# Antibody loops on a glutaredoxin surface

A cysteine flanked by glycines marks this site on the glutaredoxin domain-containing protein of Planococcus antarcticus. The binder is an antibody Fv. All structures and outcomes here are computed, and none has been checked in the laboratory.

Target: MKISVYTQTGCGPCKLFKMWLRVEEILYEEKNISENKDYLEEFLAFKAKGVPFTLIEEEGHQTQYVGATSTLKNELRRRKEAKQPKL

Starting design: VH: EVQLVESGGGLVQPGGSLRLSCAASGFDYEVSFSHWVRQAPGKGLEWIGEIDPDEGKTNVHEKFKDRFTISVDKAKNSAYLQMNSLRAEDTAVYYCTRNYWGFDTPEESEVWGQGTLVTVSS VL: DIQLTQSPSSLSASVGDRVTITCRASESIYGDISGYLQWYQQKPGKAPKLLIYAASSLQSGVPSRFSGSGSGTDFTLTISSLQPEDFATYYCQQSFLLSTFGQGTKLEIK

The predicted pose of the binder on its target:
Amino acid sequence: MKISVYTQTGCGPCKLFKMWLRVEEILYEEKNISENKDYLEEFLAFKAKGVPFTLIEEEGHQTQYVGATSTLKNELRRRKEAKQPKL
Amino acid sequence: EVQLVESGGGLVQPGGSLRLSCAASGFDYEVSFSHWVRQAPGKGLEWIGEIDPDEGKTNVHEKFKDRFTISVDKAKNSAYLQMNSLRAEDTAVYYCTRNYWGFDTPEESEVWGQGTLVTVSS
Amino acid sequence: DIQLTQSPSSLSASVGDRVTITCRASESIYGDISGYLQWYQQKPGKAPKLLIYAASSLQSGVPSRFSGSGSGTDFTLTISSLQPEDFATYYCQQSFLLSTFGQGTKLEIK
């Protein structure tokens, strides 16, 4: 499972979501569109309405989320638990 | 409750320098970006730049980059605007603000100071 | 930079009137900036107050007579029934990559 989060500098919701991801120990790649023209071009191609914008890629399937919604957070927790079988 | 208090404004001669301070009090654990915005008398709002208080990363509008620097002192819970080579057109009220300018702005995150006046005059 | 142009620059209206203020962004290459567009109210001697974020979302504590609409590069603030306390200057603001403000619209109540 590969998680990419598109962000920009000055985005408070992006900052809060990154903090949440760290607390939940969810691995992700940050793609800051303010700092990298290639990330900006990728982001614009999705026609997403805002940041943070999250891309989840798993088993050849891609799912997109706009914003750090409770739906996204619940889905990330569910996928994390599915990858951490009972010990 | 978070409050912001600007200070350091006053009268300064052209070519002079001035450092504005933005002290935060009533700090909550959720940290947003600190921004500086100015307003010349009778004119509109103009964004100067921003800083992440935790990471120290800055973004200053190209118009100001060569003269203005934004910094933070986490121990004093304060942000600063260093202004150099001041000109008459820099006369304005300077606001600091703490907000979440982005797609989902949290309800209780936006705070503005009351502003500090900078007058650049001979 | 995305430049924001507001119309009109000033207007006068009566209590109870419907008021519309527009904001147009200069850059269309970034597509729809509605997710980054805010409206502010500023009264004389006071700091600005957030009314609308993301083009159409009403900030908590703001009266429902305020509404925002638009997409792409064209946005509108509407006050459905003007009240005496709505005398102020209104600014649109965008936060994509960096921030800019419109030049403002002064609303006088007669």

Antibody residues are labelled heavy or light and numbered sequentially along each chain; all others belong to the target. Each round is compared with the baseline, the best design so far, which changes only when a variant outranks it.

## The heavy chain at the helix

Round 1. Heavy Tyr100 lies against the target's Gly12 and Leu16. What does Y100R do?

Prediction: The ranking is about level, and tyrosine stays. Arginine only grazes Gly12, Pro13 and Leu16, but heavy Glu50 reaches Thr9 and heavy Thr105 reaches Pro13, perhaps compensating.

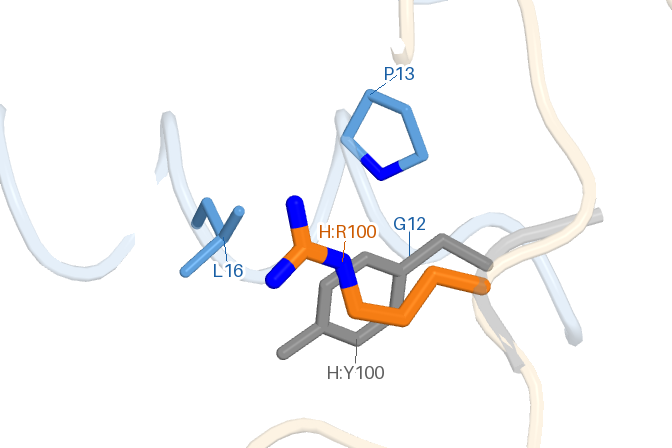
Heavy Y100R near Gly12, Pro13 and Leu16, with the old side chain gray, the new one orange and target residues blue. These views use one predicted model apiece and draw its polar contacts as dashes; the text counts only contacts that most of the models share.

Round 2. Heavy Asp52 forms a salt bridge with Lys15. How does D52K fare?

Prediction: Predicted binding is much weaker, with no reliable placement of the antibody. Two positive charges probably repel where an attracting pair used to be.

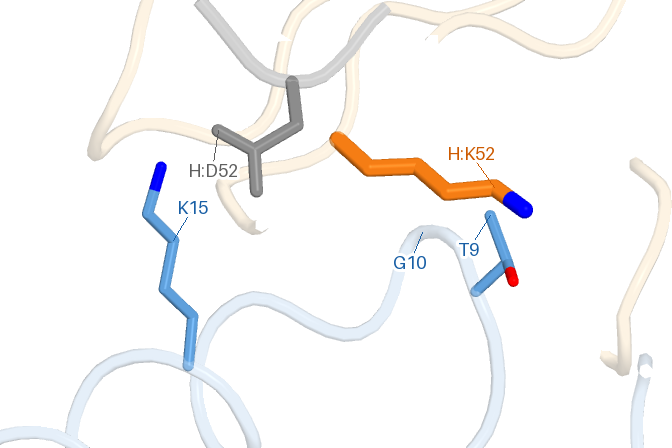
Heavy D52K laid onto the earlier design's pose, with Thr9, Gly10 and Lys15.

## Across both chains

Round 3. Light Leu97 touches Ile33 and Leu40, and its backbone hydrogen-bonds to Gln8. What follows from L97I?

Prediction: The calculation disfavors it and leaves the pose uncertain. Isoleucine is similarly hydrophobic but branches nearer the backbone, so shape may matter here.

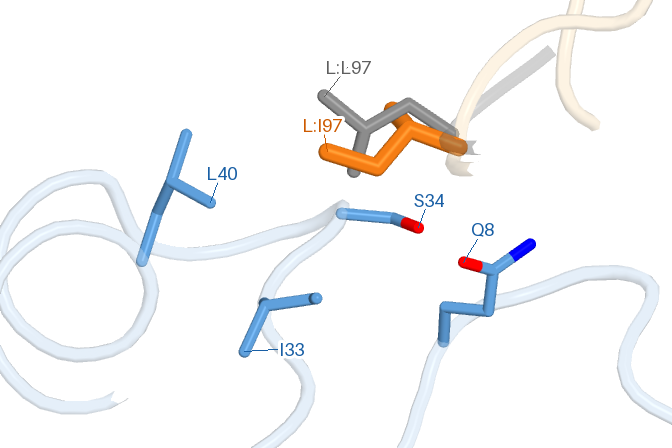
Light L97I with Gln8, Ile33 and Leu40.

Round 4. Heavy Phe33 covers Thr9, Gly10 and Cys11, while light Tyr30 meets Leu44. What about heavy F33K + light Y30V?

Prediction: The pair ranks lower, and its docking is unresolved. Two aromatic rings go and a positive charge arrives near Lys15; either substitution could be responsible.

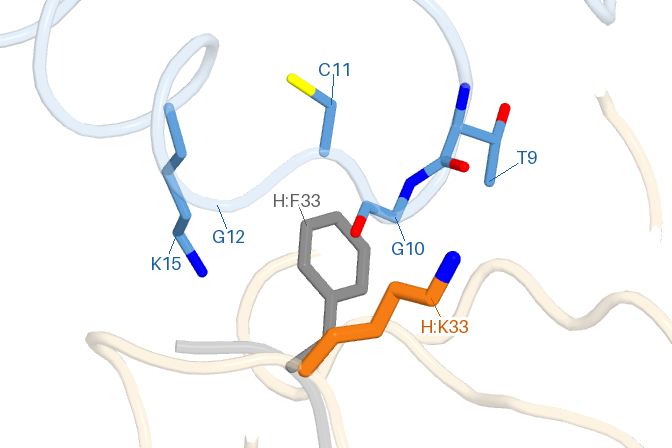
Heavy F33K with Thr9, Gly10, Cys11 and Lys15.

Round 5. Heavy Pro106, in CDR-H3, just brushes Leu16. What happens with P106M?

Prediction: The modelled interface improves, making this the baseline. The antibody repositions, with methionine against Pro13 and heavy Trp101 now against Gly12 and Pro13. A longer, flexible nonpolar side chain plausibly covers the target's proline ring better.

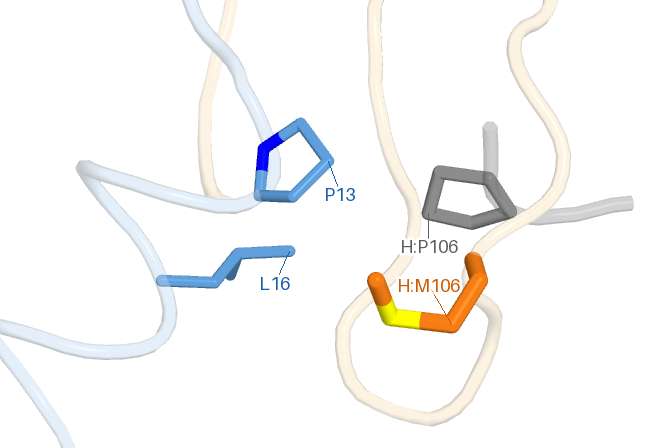
Heavy P106M with Pro13 and Leu16.

Round 6. Heavy Asp54 pairs with Lys15. Light Tyr36 contacts Gly50 and Val51, hydrogen-bonding to the latter's backbone, and light Leu97 meets Gln8, Ile33 and Leu40. How does heavy D54E + light Y36L + light L97D compare?

Prediction: It ranks far lower, without a dependable pose. Glutamate keeps the charge, but leucine lacks tyrosine's hydroxyl and aspartate brings charge to a hydrophobic patch. Their separate costs are unknown.

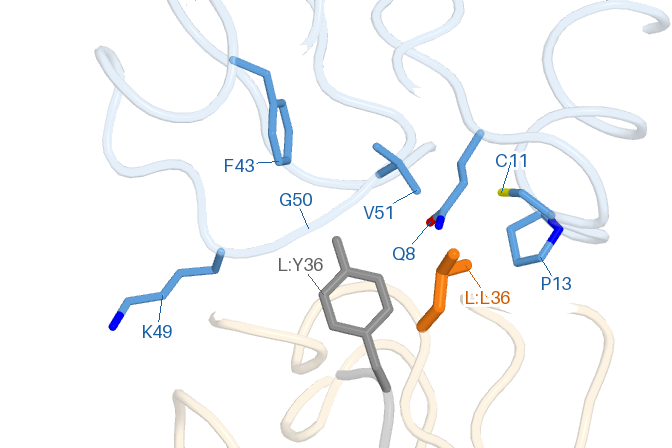
Light Y36L with Lys49, Gly50 and Val51.

## CDR-L1 and the heavy-chain loops

Round 7. Light Tyr30 rests on Leu44, while light Gly31 has no consistent contact. What comes of light Y30G + G31F?

Prediction: The calculation favors the pair, and both carry forward. Gly30 makes no lasting contact, but Phe31 meets Phe43, Leu44 and Lys49. Moving the ring along the loop seems to reach more nonpolar surface, although glycine's flexibility may also contribute.

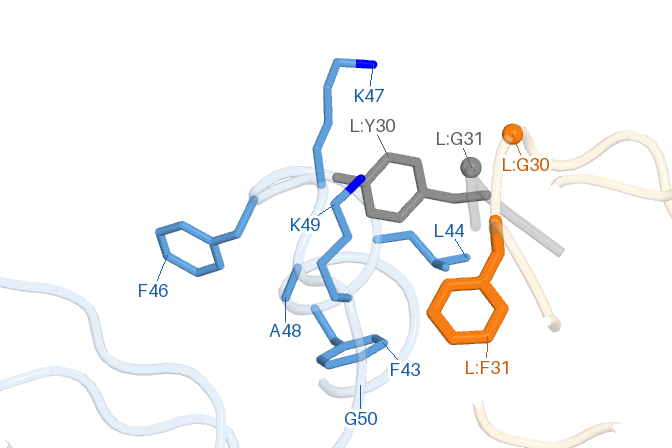
Light Y30G + G31F with Phe43, Leu44 and Lys49.

Round 8. Heavy Phe33 now covers Gly10, Cys11 and Gly12, heavy Asp54 pairs with Lys15, and light Phe31 meets Phe43, Leu44 and Lys49. What does heavy F33K + heavy D54Q + light F31Y bring?

Prediction: Modelled binding is far weaker, and no trustworthy arrangement emerges. Removing an acid and adding a base near Lys15 probably hurts. The tyrosine's effect cannot be separated out.

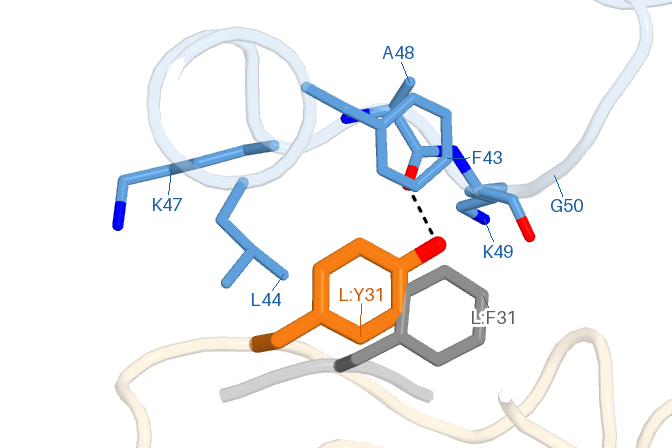
Light F31Y with Phe43, Leu44 and Lys49.

Round 9. Heavy Phe33 spans Gly10 to Gly12, and light Leu97 contacts Gln8, Ile33 and Leu40. How does heavy F33Y + light L97N rank?

Prediction: Far lower, with the pose in doubt. Both substitutions add polar groups at largely nonpolar contacts, and either might cause the drop.

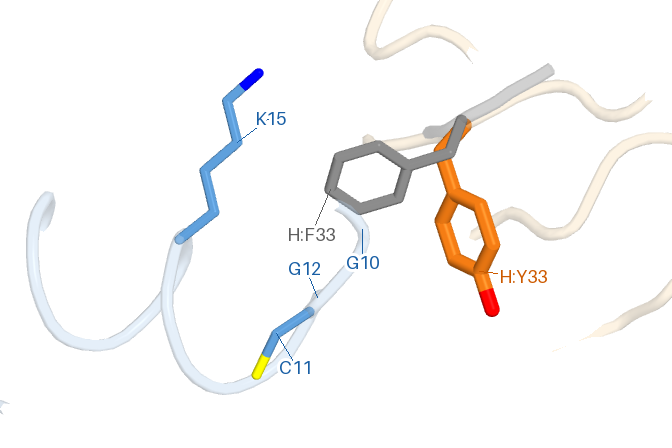
Heavy F33Y laid onto the earlier design's pose, with Gly10, Cys11 and Gly12.

## CDR-H3, CDR-L3 and CDR-H1

Round 10. Heavy Met106 leans on Pro13. What does M106P, a return to the starting residue, do?

Prediction: The modelled interface deteriorates sharply. Proline keeps no steady hold, heavy Trp101 leaves Gly12 and Pro13, and heavy Lys57 loses its packing with Glu35. New contacts, including heavy Phe103 with Lys49 and Gly50, do not compensate. Methionine apparently helps position the loop.

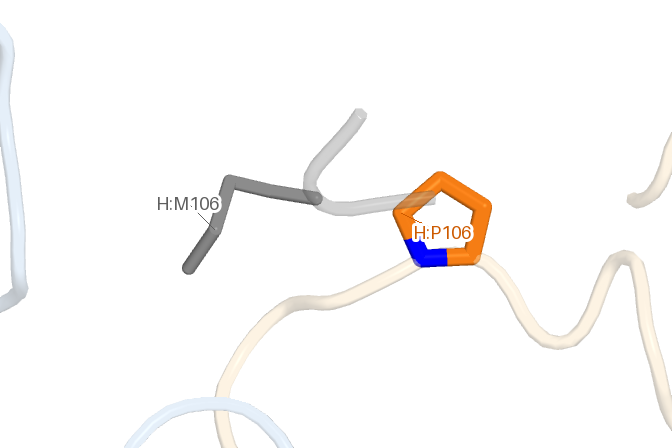
Heavy M106P, with the old binder laid onto the new pose and no target residue close enough to draw.

Round 11. Light Leu98 has no regular contact with the target. What is the effect of L98Y?

Prediction: The ranking hardly moves, so leucine stays. Tyrosine makes no stable contact either, which likely explains the tie.

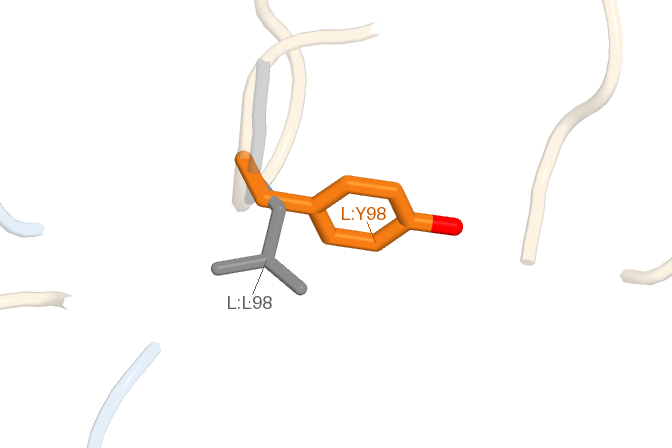
Light L98Y, with no target residue close enough to draw.

Round 12. Heavy Phe33 covers Gly10 to Gly12, heavy Met106 touches Pro13, and light Leu97 meets Gln8, Ile33 and Leu40. What about heavy F33S + heavy M106L + light L97Q?

Prediction: The calculation strongly disfavors the combination. Serine only skims Gly10, leucine skims Leu16, and glutamine has no persistent contact. The antibody moves and, despite some new CDR-H3 contacts, loses the salt bridge from heavy Asp54 to Lys15. The damage is plausibly shared.

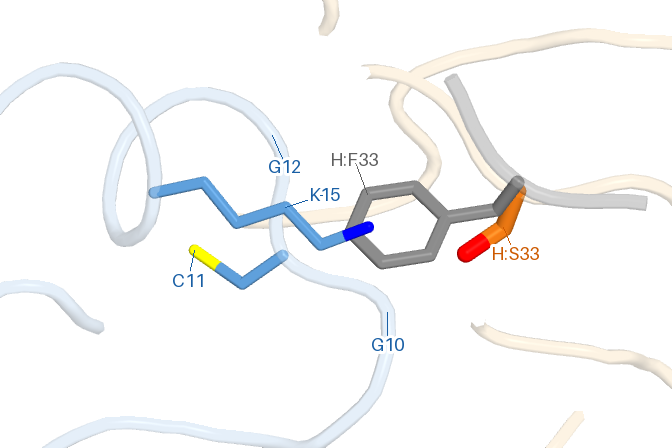
Heavy F33S with Gly10, Cys11 and Gly12.

Round 13. Heavy Phe33 lies across Gly10, Cys11 and Gly12. What does F33L do alone?

Prediction: Expected binding is much weaker. Leucine retains only Gly10. Heavy Val31 picks up Gly12, but heavy Lys57 and Asn59 lose their packing with Glu35 and Thr9. Glycines leave the backbone exposed, and a flat ring probably covers it better than a branched side chain.

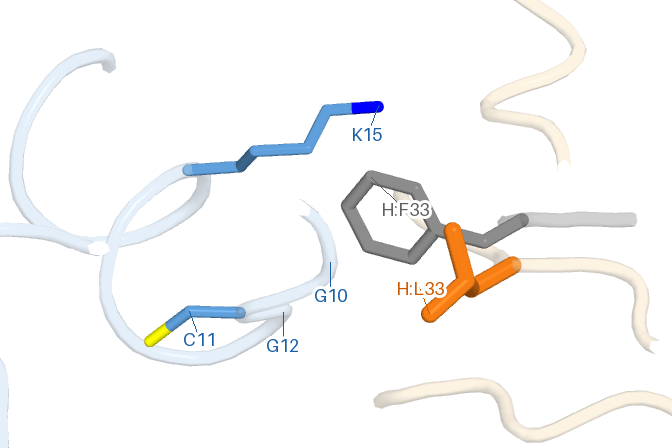
Heavy F33L with Gly10, Cys11 and Gly12.

## The light chain around Phe43 and Leu44

Round 14. Light Ile29 grazes Leu44, while light Ile33 and Leu98 have no sustained contact. What results from light I29W + I33L + L98Y?

Prediction: The design ranks higher and becomes the baseline. Trp29 takes over Leu44 from light Phe31, while the other two positions still make no steady contact. Heavy Glu55 gains a salt bridge to Lys18, and heavy Glu50 and Asp54 settle against Thr9 and Lys15. Tryptophan's broad ring is a plausible cause, since L98Y alone changed little, but I29W is not tested separately.

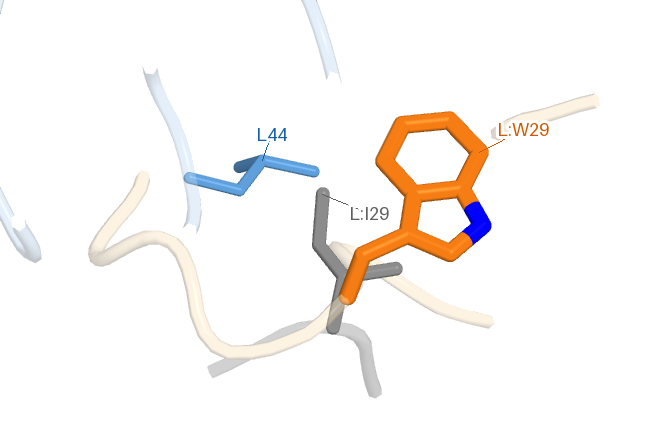
Light I29W with Leu44.

Round 15. Light Phe96 nestles against the target's Ile33 and Phe43. How does F96T fare?

Prediction: The modelled interface deteriorates greatly. Threonine merely brushes Gln8, and light Trp29 loses Leu44. New polar contacts form, but heavy Glu55 also approaches the like-charged Glu30. Threonine is probably too small to fill the ring's place.

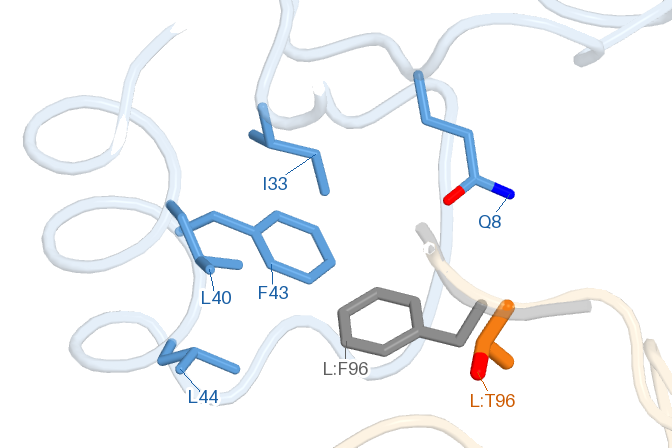
Light F96T with Gln8, Ile33 and Phe43.

Round 16. Starting again from light Phe96 against Ile33 and Phe43, what does F96L do?

Prediction: It ranks far lower. Leucine makes only glancing contacts with Gln8, Lys49, Gly50 and Val51, and light Phe31 loses Gly50. As with threonine, the ring's size and shape appear to be missed, even with hydrophobicity retained.

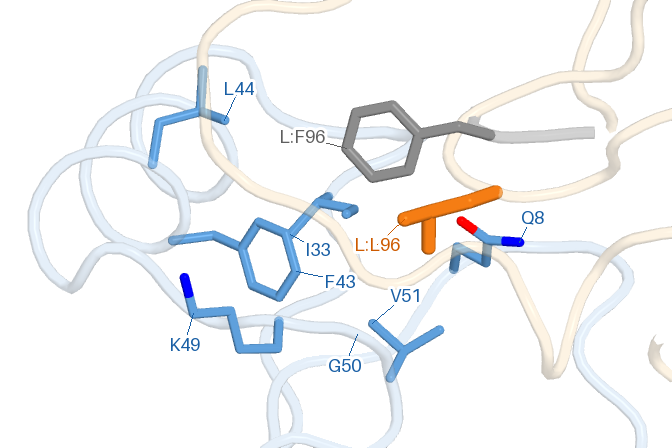
Light F96L with Gln8, Ile33, Phe43 and Val51.

## What this target wants

The best design comes from round 14 and carries heavy P106M with light I29W + Y30G + G31F + I33L + L98Y. It ranks far above the start, and its interface is predicted with confidence.

Final design: VH: EVQLVESGGGLVQPGGSLRLSCAASGFDYEVSFSHWVRQAPGKGLEWIGEIDPDEGKTNVHEKFKDRFTISVDKAKNSAYLQMNSLRAEDTAVYYCTRNYWGFDTMEESEVWGQGTLVTVSS VL: DIQLTQSPSSLSASVGDRVTITCRASESWGFDLSGYLQWYQQKPGKAPKLLIYAASSLQSGVPSRFSGSGSGTDFTLTISSLQPEDFATYYCQQSFLYSTFGQGTKLEIK

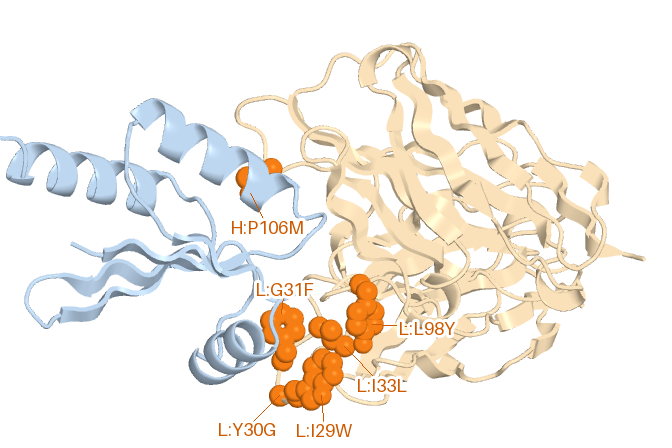
The final complex, with the target pale blue, the binder pale orange and side chains that differ from the start as orange spheres.

The predictions favor phenylalanine at heavy 33, over Gly10 to Gly12, and at light 96, against Ile33 and Phe43. They prefer leucine at light 97, beside Ile33 and Leu40, and methionine at heavy 106, joining heavy Trp101 at Pro13. Aromatics at light 29 and 31 suit the Phe43 and Leu44 patch, though both arrive with other substitutions.

Around this core, the favored design matches charges: heavy Asp52 and Asp54 with Lys15, heavy Glu55 with Lys18, and heavy Lys57 with Glu35. It also keeps hydrogen bonds from light Tyr36 to the Val51 backbone, and from the backbones of light 95 and 97 to Gln8.

The calculations argue against positive charge facing Lys15, proline at heavy 106, and smaller side chains at heavy 33 or light 96. Even isoleucine is disfavored at light 97, so shape appears to matter as well as hydrophobicity.